Antibody variants against a Turicibacter acetyltransferase

The binder covers several strands and neighbouring loops of [ribosomal protein bS18]-alanine N-acetyltransferase from Turicibacter, a surface that mixes hydrophobic and charged side chains.

Target sequence: MMIRKMKESDISVLNQIHEELFHQSFNFVDYAAEKMFHYGIVLEDKGEILGYLVGQLVFEMGDLFYIAVNPTKRGNGYGLKLMDKFISDAKCLLAETISLEVRVSNQPAISLYEKCGFLRASVRKNYYSDGEDALLMVYYFNT

The binder is an antibody Fv with heavy (HC) and light (LC) variable domains, numbered sequentially along each chain rather than by an antibody scheme.

Starting design: VH: QVQLVQSGAEVKKPGASVKVSCKAFGYSFTFDFIHWVRQAPGQGLEWVGWIYPFNGRTNYAQKFQGRVTMTRDTSISTAYMELSRLRSDDTAVYYCARLSYEQLGLGIWGQGTMVTVSS VL: DIQMTQSPSSVSASVGDRVTIACRASESLKYGANWYQQRPGKAPQLLIYASSKLQSGVPSRFSGSGSGTDFTLTINSLQPEDFATYYCQQLSSRSGTFGGGTKLEIK

Structure prediction before any mutation:
Amino acid sequence: MMIRKMKESDISVLNQIHEELFHQSFNFVDYAAEKMFHYGIVLEDKGEILGYLVGQLVFEMGDLFYIAVNPTKRGNGYGLKLMDKFISDAKCLLAETISLEVRVSNQPAISLYEKCGFLRASVRKNYYSDGEDALLMVYYFNT
Amino acid sequence: QVQLVQSGAEVKKPGASVKVSCKAFGYSFTFDFIHWVRQAPGQGLEWVGWIYPFNGRTNYAQKFQGRVTMTRDTSISTAYMELSRLRSDDTAVYYCARLSYEQLGLGIWGQGTMVTVSS
Amino acid sequence: DIQMTQSPSSVSASVGDRVTIACRASESLKYGANWYQQRPGKAPQLLIYASSKLQSGVPSRFSGSGSGTDFTLTINSLQPEDFATYYCQQLSSRSGTFGGGTKLEIK
């Protein structure tokens, strides 16, 4: 079991997981190509992708866009492993914060982020296309 | 063709507000920061701030905090900068610019929008 | 806030000359300095990013150097089309301060 950088051969599986979980498409190409600013990692075991994380690290600022665990593999701490890797890499790149938006109804994700040390910052009204509010959460490296 | 196209010139009275638009073409708008930079006549470049289209977060130069609001509409690939409580020294050309792929610099600029504030 | 002090404010030079423009930051720059050219009535154009990396399409007579707080833009073999104003910039998620500019006039 290892966490590694995202690569082009992952894209079809990542599309499957992303569409199943988020019911929308996402363009993984730049994350698999390791373009500047683009952060993409996968959790893999014996050639099987168990989960992924995509975000951005620009100057002192990190942003988490998506974290996903294969639905058949949930409950094994894989989300925490992906988050810990992202936080560690952001620290190495001298980020000052990592920010994210999460649906106010998504209690499992909010609980994961709080376990990682993210703090609730504010609510962004009608942030999502269906009108749901987002909770803004922020991780601060300099505490 | 990657480009940023801005709204036309504006003439405003002191105390009014102005909203400048910046429409992106030829690239994926959502994941590249848009910066705003202004230039008063005969003067240098002054950084106003940025917006990140993906999540709508912003960061403003301290000088403009409380008077500037940056927004975006990703469905039409457009960023906006609104400046309120205008004064004569806000007369400037306002540029939008994209933080370009593989650079830590502003690689693509709009043509500029002249905003004139006069009584 | 990071301050960028650019010198000289203007320079007059002949075609073929070598011109150097200096920029000093008030603190060390993590991401280096950028350099822009602005022709009269036009938007700025990025010339140099990360202190020394040449933007695509920029002639090789332009070069940048420096680290920490001290940065330079050099134009070798000055051409008539190089008449413009040049700006240095520090850029981070916190701010994007420009230097005061250097107007280059061709004799």

Every structure and binding outcome here comes from computation, not experiment. Each trial modifies the best design so far, initially the starting design.

1. Problem: This trial swaps LC Tyr31 to Ile and LC Ser93 to Ile. The tyrosine rests against target Phe59 and Glu60; the serine hydrogen-bonds to target Glu60 and touches Met61. Does the variant retain less predicted affinity than the starting design? Solution: Yes, far less. No reliable bound arrangement emerges. Lost polar contact with target Glu60 may contribute, but the swaps cannot be judged separately.

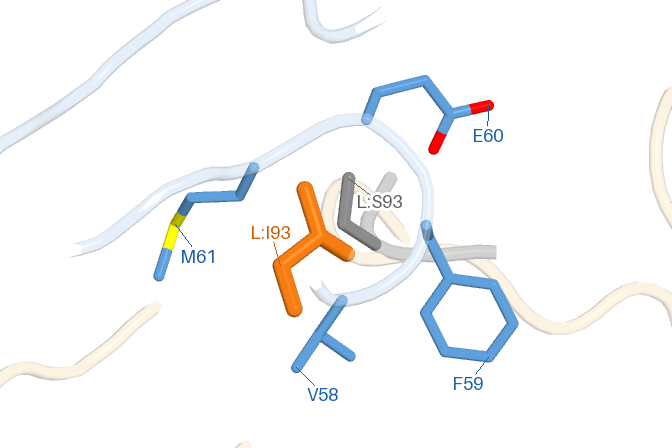
LC Ser93 to Ile, with the old side chain gray, the new one orange, and target Val58, Phe59, Glu60 and Met61 blue. Throughout, dashed lines are the polar contacts of just the one model drawn; the text follows the consensus of the predictions, so the two can differ.

2. Problem: The swaps are HC Leu104 to Trp and LC Arg94 to Asn. The leucine lies against target Met36, Phe37 and Phe59, while the arginine grazes target Glu60 and Glu96. Does the variant gain or lose modelled affinity? Solution: It loses a great deal, and the model cannot place it with confidence. Tryptophan may crowd its hydrophobic patch, or the acidic target residues may favor a positive neighbour.

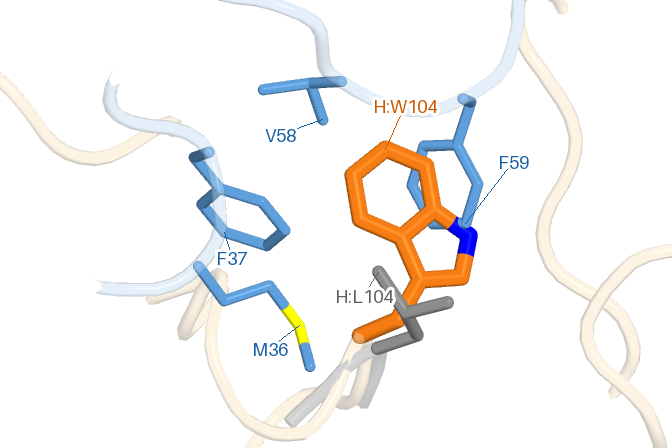
HC Leu104 to Trp near target Met36, Phe37, Val58 and Phe59, with the variant laid onto the earlier design's pose.

3. Problem: HC Phe54 leans on target Phe65. Does swapping HC Phe54 to Tyr make the predicted association less stable? Solution: No, it becomes more stable, and the swap is carried forward. Tyrosine keeps the aromatic contact, while HC Leu99 loses target Phe37 and HC Leu104 loses target Met36. The added hydroxyl may suit the surroundings, but the contacts do not explain the gain.

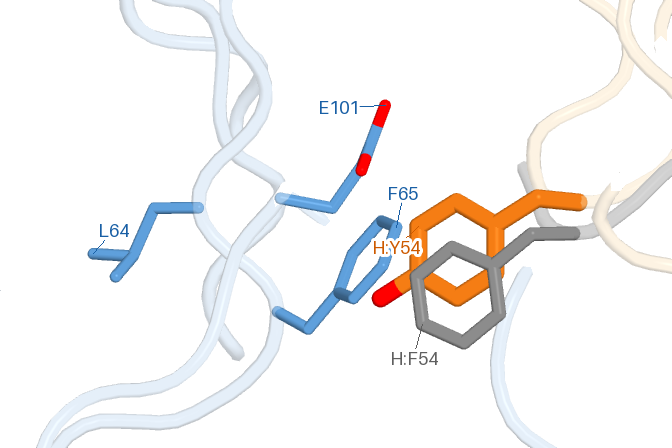
HC Phe54 to Tyr beside target Leu64, Phe65 and Glu101.

4. Problem: This trial pairs HC Arg57 to Asn with LC Tyr31 to Asn. The arginine hydrogen-bonds to target Ser99, and the tyrosine covers target Phe59 and Glu60. Is the variant predicted to be a weaker or stronger partner? Solution: Much weaker, it appears. Its bound position is uncertain, so no new contacts can be described. Both side chains shrink, and either loss of reach could be responsible.

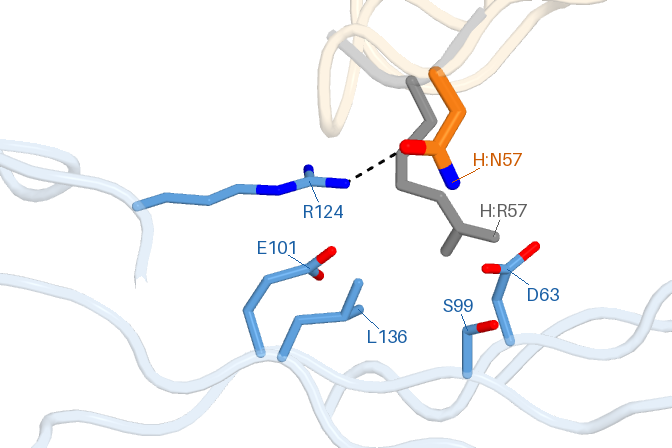
HC Arg57 to Asn among target Asp63, Ser99, Glu101, Arg124 and Leu136.

5. Problem: The swaps are HC Tyr52 to Phe and HC Glu102 to Asp. The tyrosine hydrogen-bonds to target Gln56 and touches Asp63 and Phe65; the glutamate only brushes target Lys35, Met36 and Phe37. Is predicted binding enhanced? Solution: Yes, and both swaps join the best design so far. HC Phe52 touches the same three residues without the hydrogen bond. HC Asp102 settles against target Met36 and hydrogen-bonds to its backbone. HC Tyr54 also gains a bond to the target Phe65 backbone, and HC Asn55 meets target Tyr127. The shorter acid may position its carboxylate better, though neither swap can be credited alone.

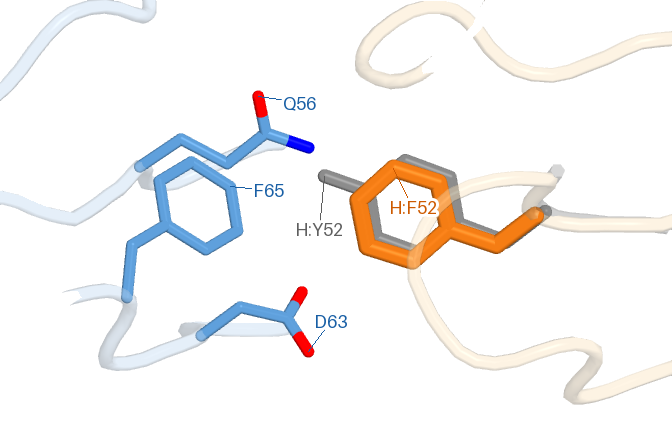
HC Tyr52 to Phe beside target Gln56, Asp63 and Phe65.

6. Problem: The swap is LC Tyr31 to Lys. The tyrosine sits against target Phe59 and Glu60, now also hydrogen-bonding to the latter's backbone. Does the variant retain less computed affinity than the best design so far? Solution: Yes, much less. Lysine reaches only target Phe59, despite the acidic Glu60 nearby. A flexible, positive side chain seems a poor substitute for the ring and its hydroxyl.

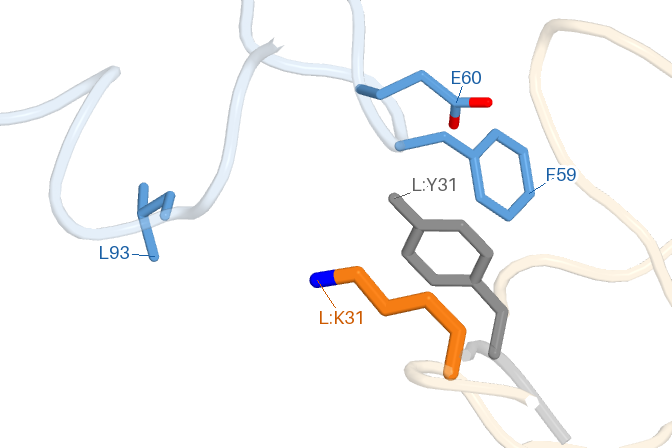
LC Tyr31 to Lys near target Phe59, Glu60 and Leu93.

7. Problem: This trial swaps LC Tyr31 to Leu, replacing the same partner of target Phe59 and Glu60. Is affinity predicted to rise or fall? Solution: It falls sharply. Leucine keeps only the target Phe59 contact, and LC Ser93 loses its backbone hydrogen bond to target Glu60. New packing elsewhere does not compensate, suggesting that this loop needs polar partners as well as hydrophobic cover.

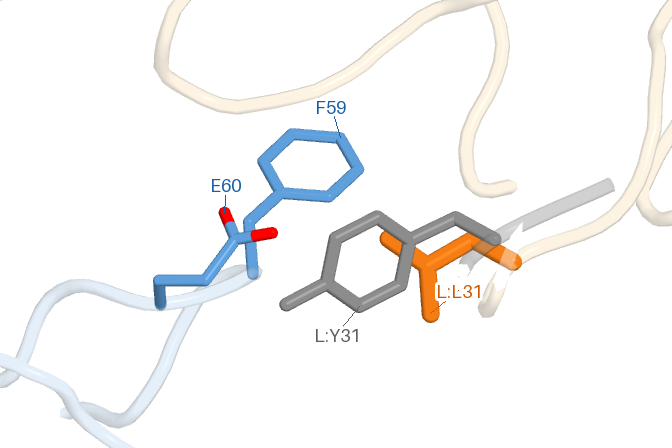
LC Tyr31 to Leu beside target Phe59 and Glu60.

8. Problem: HC Asp32 has no lasting contact with the target. Does HC Asp32 to His make the modelled association less stable? Solution: No, stability is about the same, and the best design so far stands. Histidine also makes no consistent contact, which probably explains why the changed size and charge matter little.

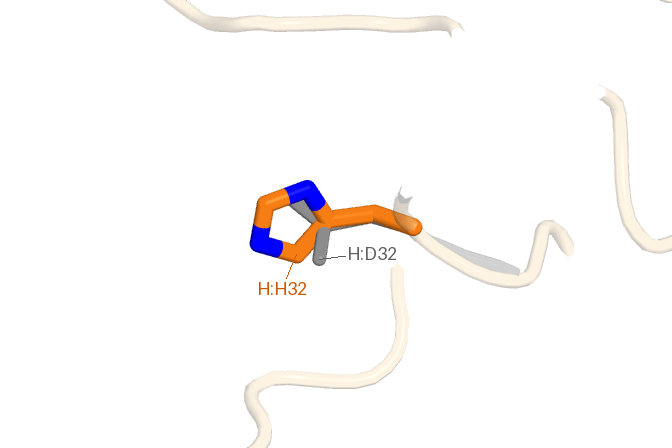
HC Asp32 to His, with no target residue close enough to be drawn.

9. Problem: HC Leu99 rests on target Phe59. Is the HC Leu99 to Arg variant expected to be a weaker or stronger partner? Solution: Far weaker, it appears. Arginine touches target Phe37 as well as Phe59, but LC Tyr31 loses its packing against target Glu60. Placing a charge in this hydrophobic patch likely costs more than the added contact returns.

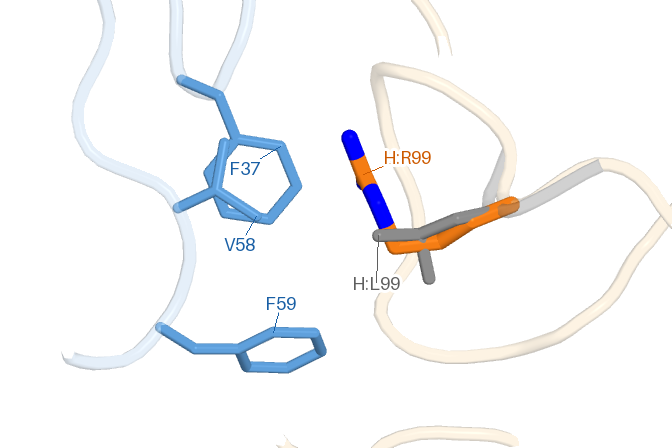
HC Leu99 to Arg near target Phe37, Val58 and Phe59.

10. Problem: HC Trp50 lies against target Met61. Is predicted binding enhanced by HC Trp50 to Phe? Solution: No, it is diminished. Phenylalanine still meets the methionine, but other contacts shift: HC Tyr101 gains a hydrogen bond to target Lys35, for example, while HC Tyr54 loses its bond to target Phe65 and HC Asn55 leaves target Tyr127. The broader tryptophan ring may cover the methionine better and steady the adjoining binder loop.

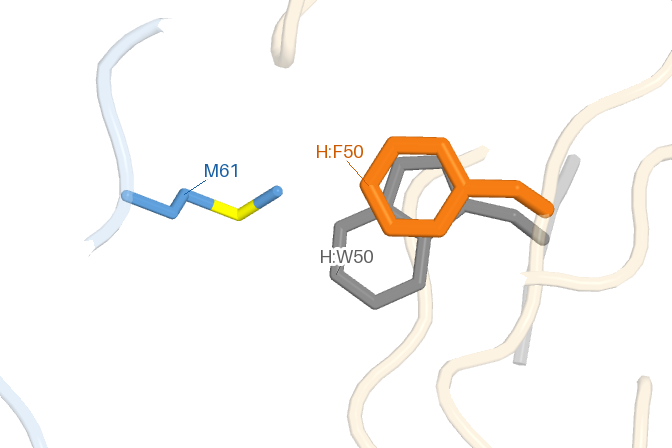
HC Trp50 to Phe beside target Met61.

11. Problem: The swaps are HC Arg57 to Lys and HC Leu99 to Tyr. The arginine forms a salt bridge with target Asp63 and a hydrogen bond with Ser99; the leucine touches target Phe59. Does the variant retain less predicted affinity? Solution: Yes, far less, and no dependable complex is modelled. Tyrosine may be too bulky, or lysine may not reproduce arginine's bonding geometry; this trial cannot tell which.

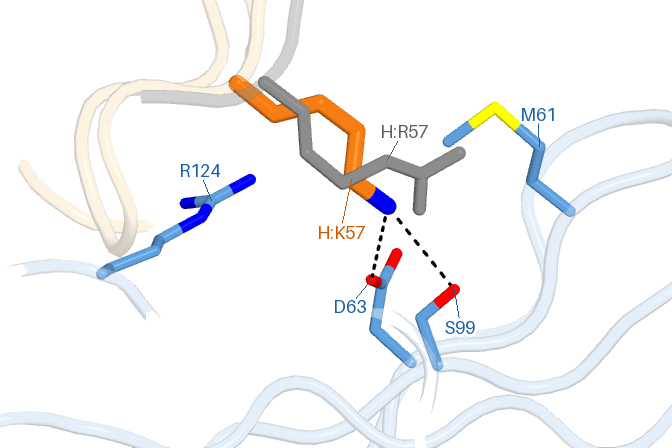
HC Arg57 to Lys among target Met61, Asp63, Ser99 and Arg124.

12. Problem: This trial swaps HC Tyr54 to Ile. The tyrosine touches target Phe65 and hydrogen-bonds to that residue's backbone, while its own backbone bonds to target Tyr127. Does the variant gain or lose computed affinity? Solution: It loses heavily. Isoleucine still touches target Phe65, but both bonds vanish, and HC Asn55 loses its bond to target Glu101 and its contact with Tyr127. An aromatic ring probably seats this binder loop better than a short, branched side chain.

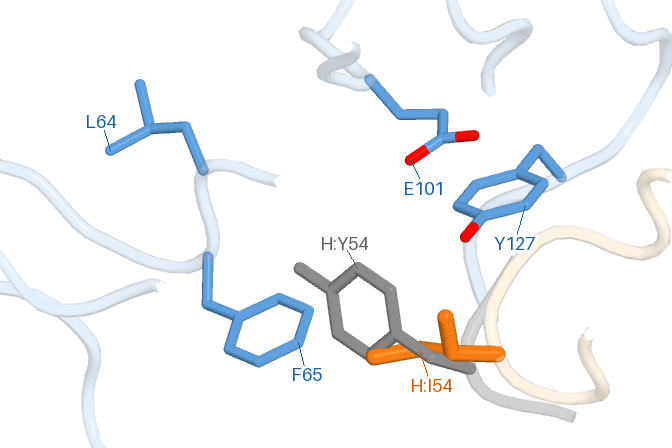
HC Tyr54 to Ile near target Leu64, Phe65, Glu101 and Tyr127.

13. Problem: This trial combines HC Phe31 to His with HC Arg57 to Phe. The original phenylalanine nestles against target Phe26 and Phe65, and the arginine bonds to target Asp63 and Ser99. Does the predicted association become less stable? Solution: Yes, much less. HC His31 makes no steady contact, HC Phe57 leans on target Arg124, and HC Tyr54 and HC Asn55 each lose a hydrogen bond. Lost aromatic packing and a disturbed loop are both plausible causes.

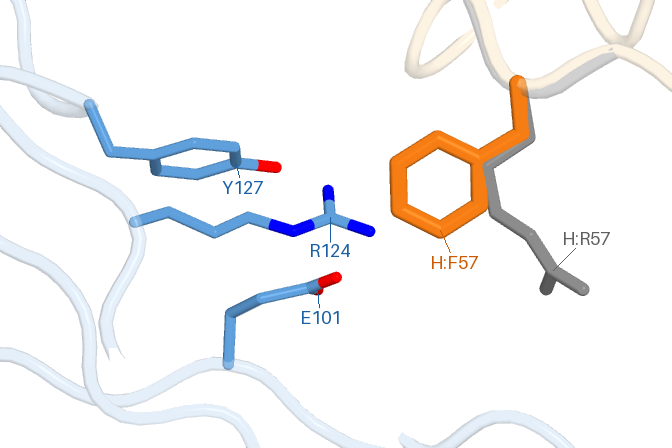
HC Arg57 to Phe near target Glu101, Arg124 and Tyr127, with the old binder laid onto the new pose.

14. Problem: The swaps are HC Asp32 to His and HC Tyr101 to Asp. The original aspartate has no regular target partner, and the tyrosine now touches target His38. Is the variant modelled as a weaker or stronger partner? Solution: Stronger, it appears, and both swaps are kept. HC His32 stays unengaged, HC Asp101 just grazes target Lys35, HC Leu99 regains target Phe37, and HC Tyr54 loses its bond to target Phe65. Because the histidine alone is neutral in trial 8, HC Asp101 probably supplies the gain, perhaps through attraction to the lysine or by giving its loop room to settle.

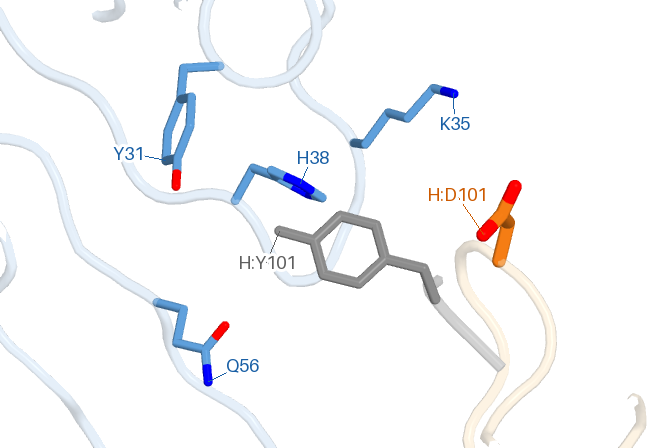
HC Tyr101 to Asp among target Tyr31, Lys35, His38 and Gln56.

15. Problem: This trial swaps HC Phe31 to Met and HC Arg57 to Val. The phenylalanine contacts target Phe26 and Phe65, and the arginine engages target Asp63 and Ser99. Is computed binding enhanced? Solution: No, it is diminished. Methionine keeps only target Phe65, and valine makes no lasting contact. Reduced aromatic packing may matter, but its share cannot be separated from that of the lost polar bonds.

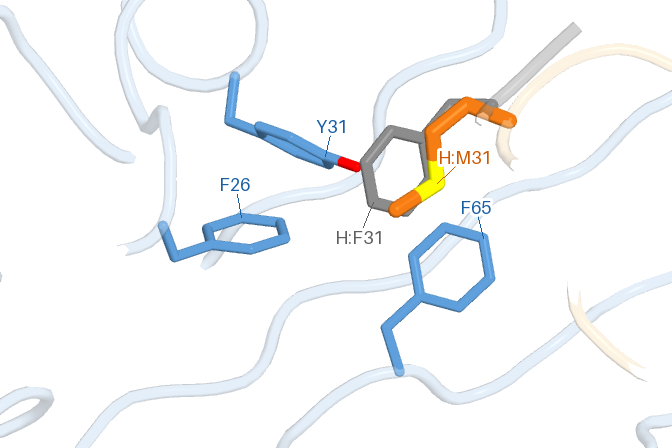
HC Phe31 to Met near target Phe26, Tyr31 and Phe65.

16. Problem: The swap is HC Arg57 to Asn, replacing the partner of target Asp63 and Ser99. Does the variant retain less predicted affinity than the best design so far? Solution: No, it retains about the same, and the swap is not adopted. Asparagine hydrogen-bonds to target Arg124, and HC Tyr54 regains its bond to the target Phe65 backbone, perhaps offsetting the lost salt bridge. This points to LC Tyr31 to Asn as the likelier cause of the loss in trial 4, although the surrounding design differs.

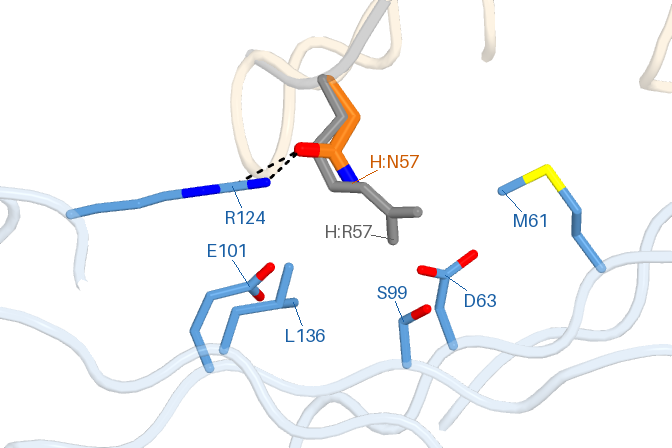
HC Arg57 to Asn among target Met61, Asp63, Ser99, Glu101, Arg124 and Leu136.

The overall best is the design from trial 14, with a confidently modelled interface and far better predicted binding than the start. It carries HC Asp32 to His, HC Tyr52 to Phe, HC Phe54 to Tyr, HC Tyr101 to Asp and HC Glu102 to Asp.

Final design: VH: QVQLVQSGAEVKKPGASVKVSCKAFGYSFTFHFIHWVRQAPGQGLEWVGWIFPYNGRTNYAQKFQGRVTMTRDTSISTAYMELSRLRSDDTAVYYCARLSDDQLGLGIWGQGTMVTVSS VL: DIQMTQSPSSVSASVGDRVTIACRASESLKYGANWYQQRPGKAPQLLIYASSKLQSGVPSRFSGSGSGTDFTLTINSLQPEDFATYYCQQLSSRSGTFGGGTKLEIK

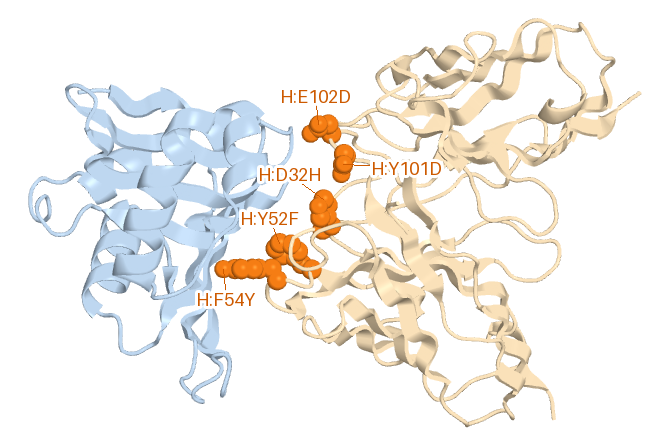
The whole final complex, with the target pale blue, the binder pale orange, and side chains that differ from the start as orange spheres.

The predictions favor hydrophobic cover of this target, edged with hydrogen bonds. At target Phe59 and Glu60, LC Tyr31 supplies both ring packing and backbone-directed hydrogen bonds, supported by the small, polar LC Ser93. HC Leu99 and HC Leu104 cover target Phe37 and Phe59, and the large ring of HC Trp50 suits target Met61. Target Phe65 sits among the aromatic HC Phe31, HC Phe52 and HC Tyr54, with tyrosine preferred to phenylalanine at the last of these.

Near target Lys35 and Met36, the predictions favor the short acids HC Asp101 and HC Asp102, though the latter is tested only alongside HC Phe52. HC position 32 accepts aspartate or histidine, and HC position 57 arginine or asparagine. The clearest choices to avoid, as modelled, are lysine or leucine at LC position 31, arginine at HC position 99, isoleucine at HC position 54 and, less severely, phenylalanine at HC position 50.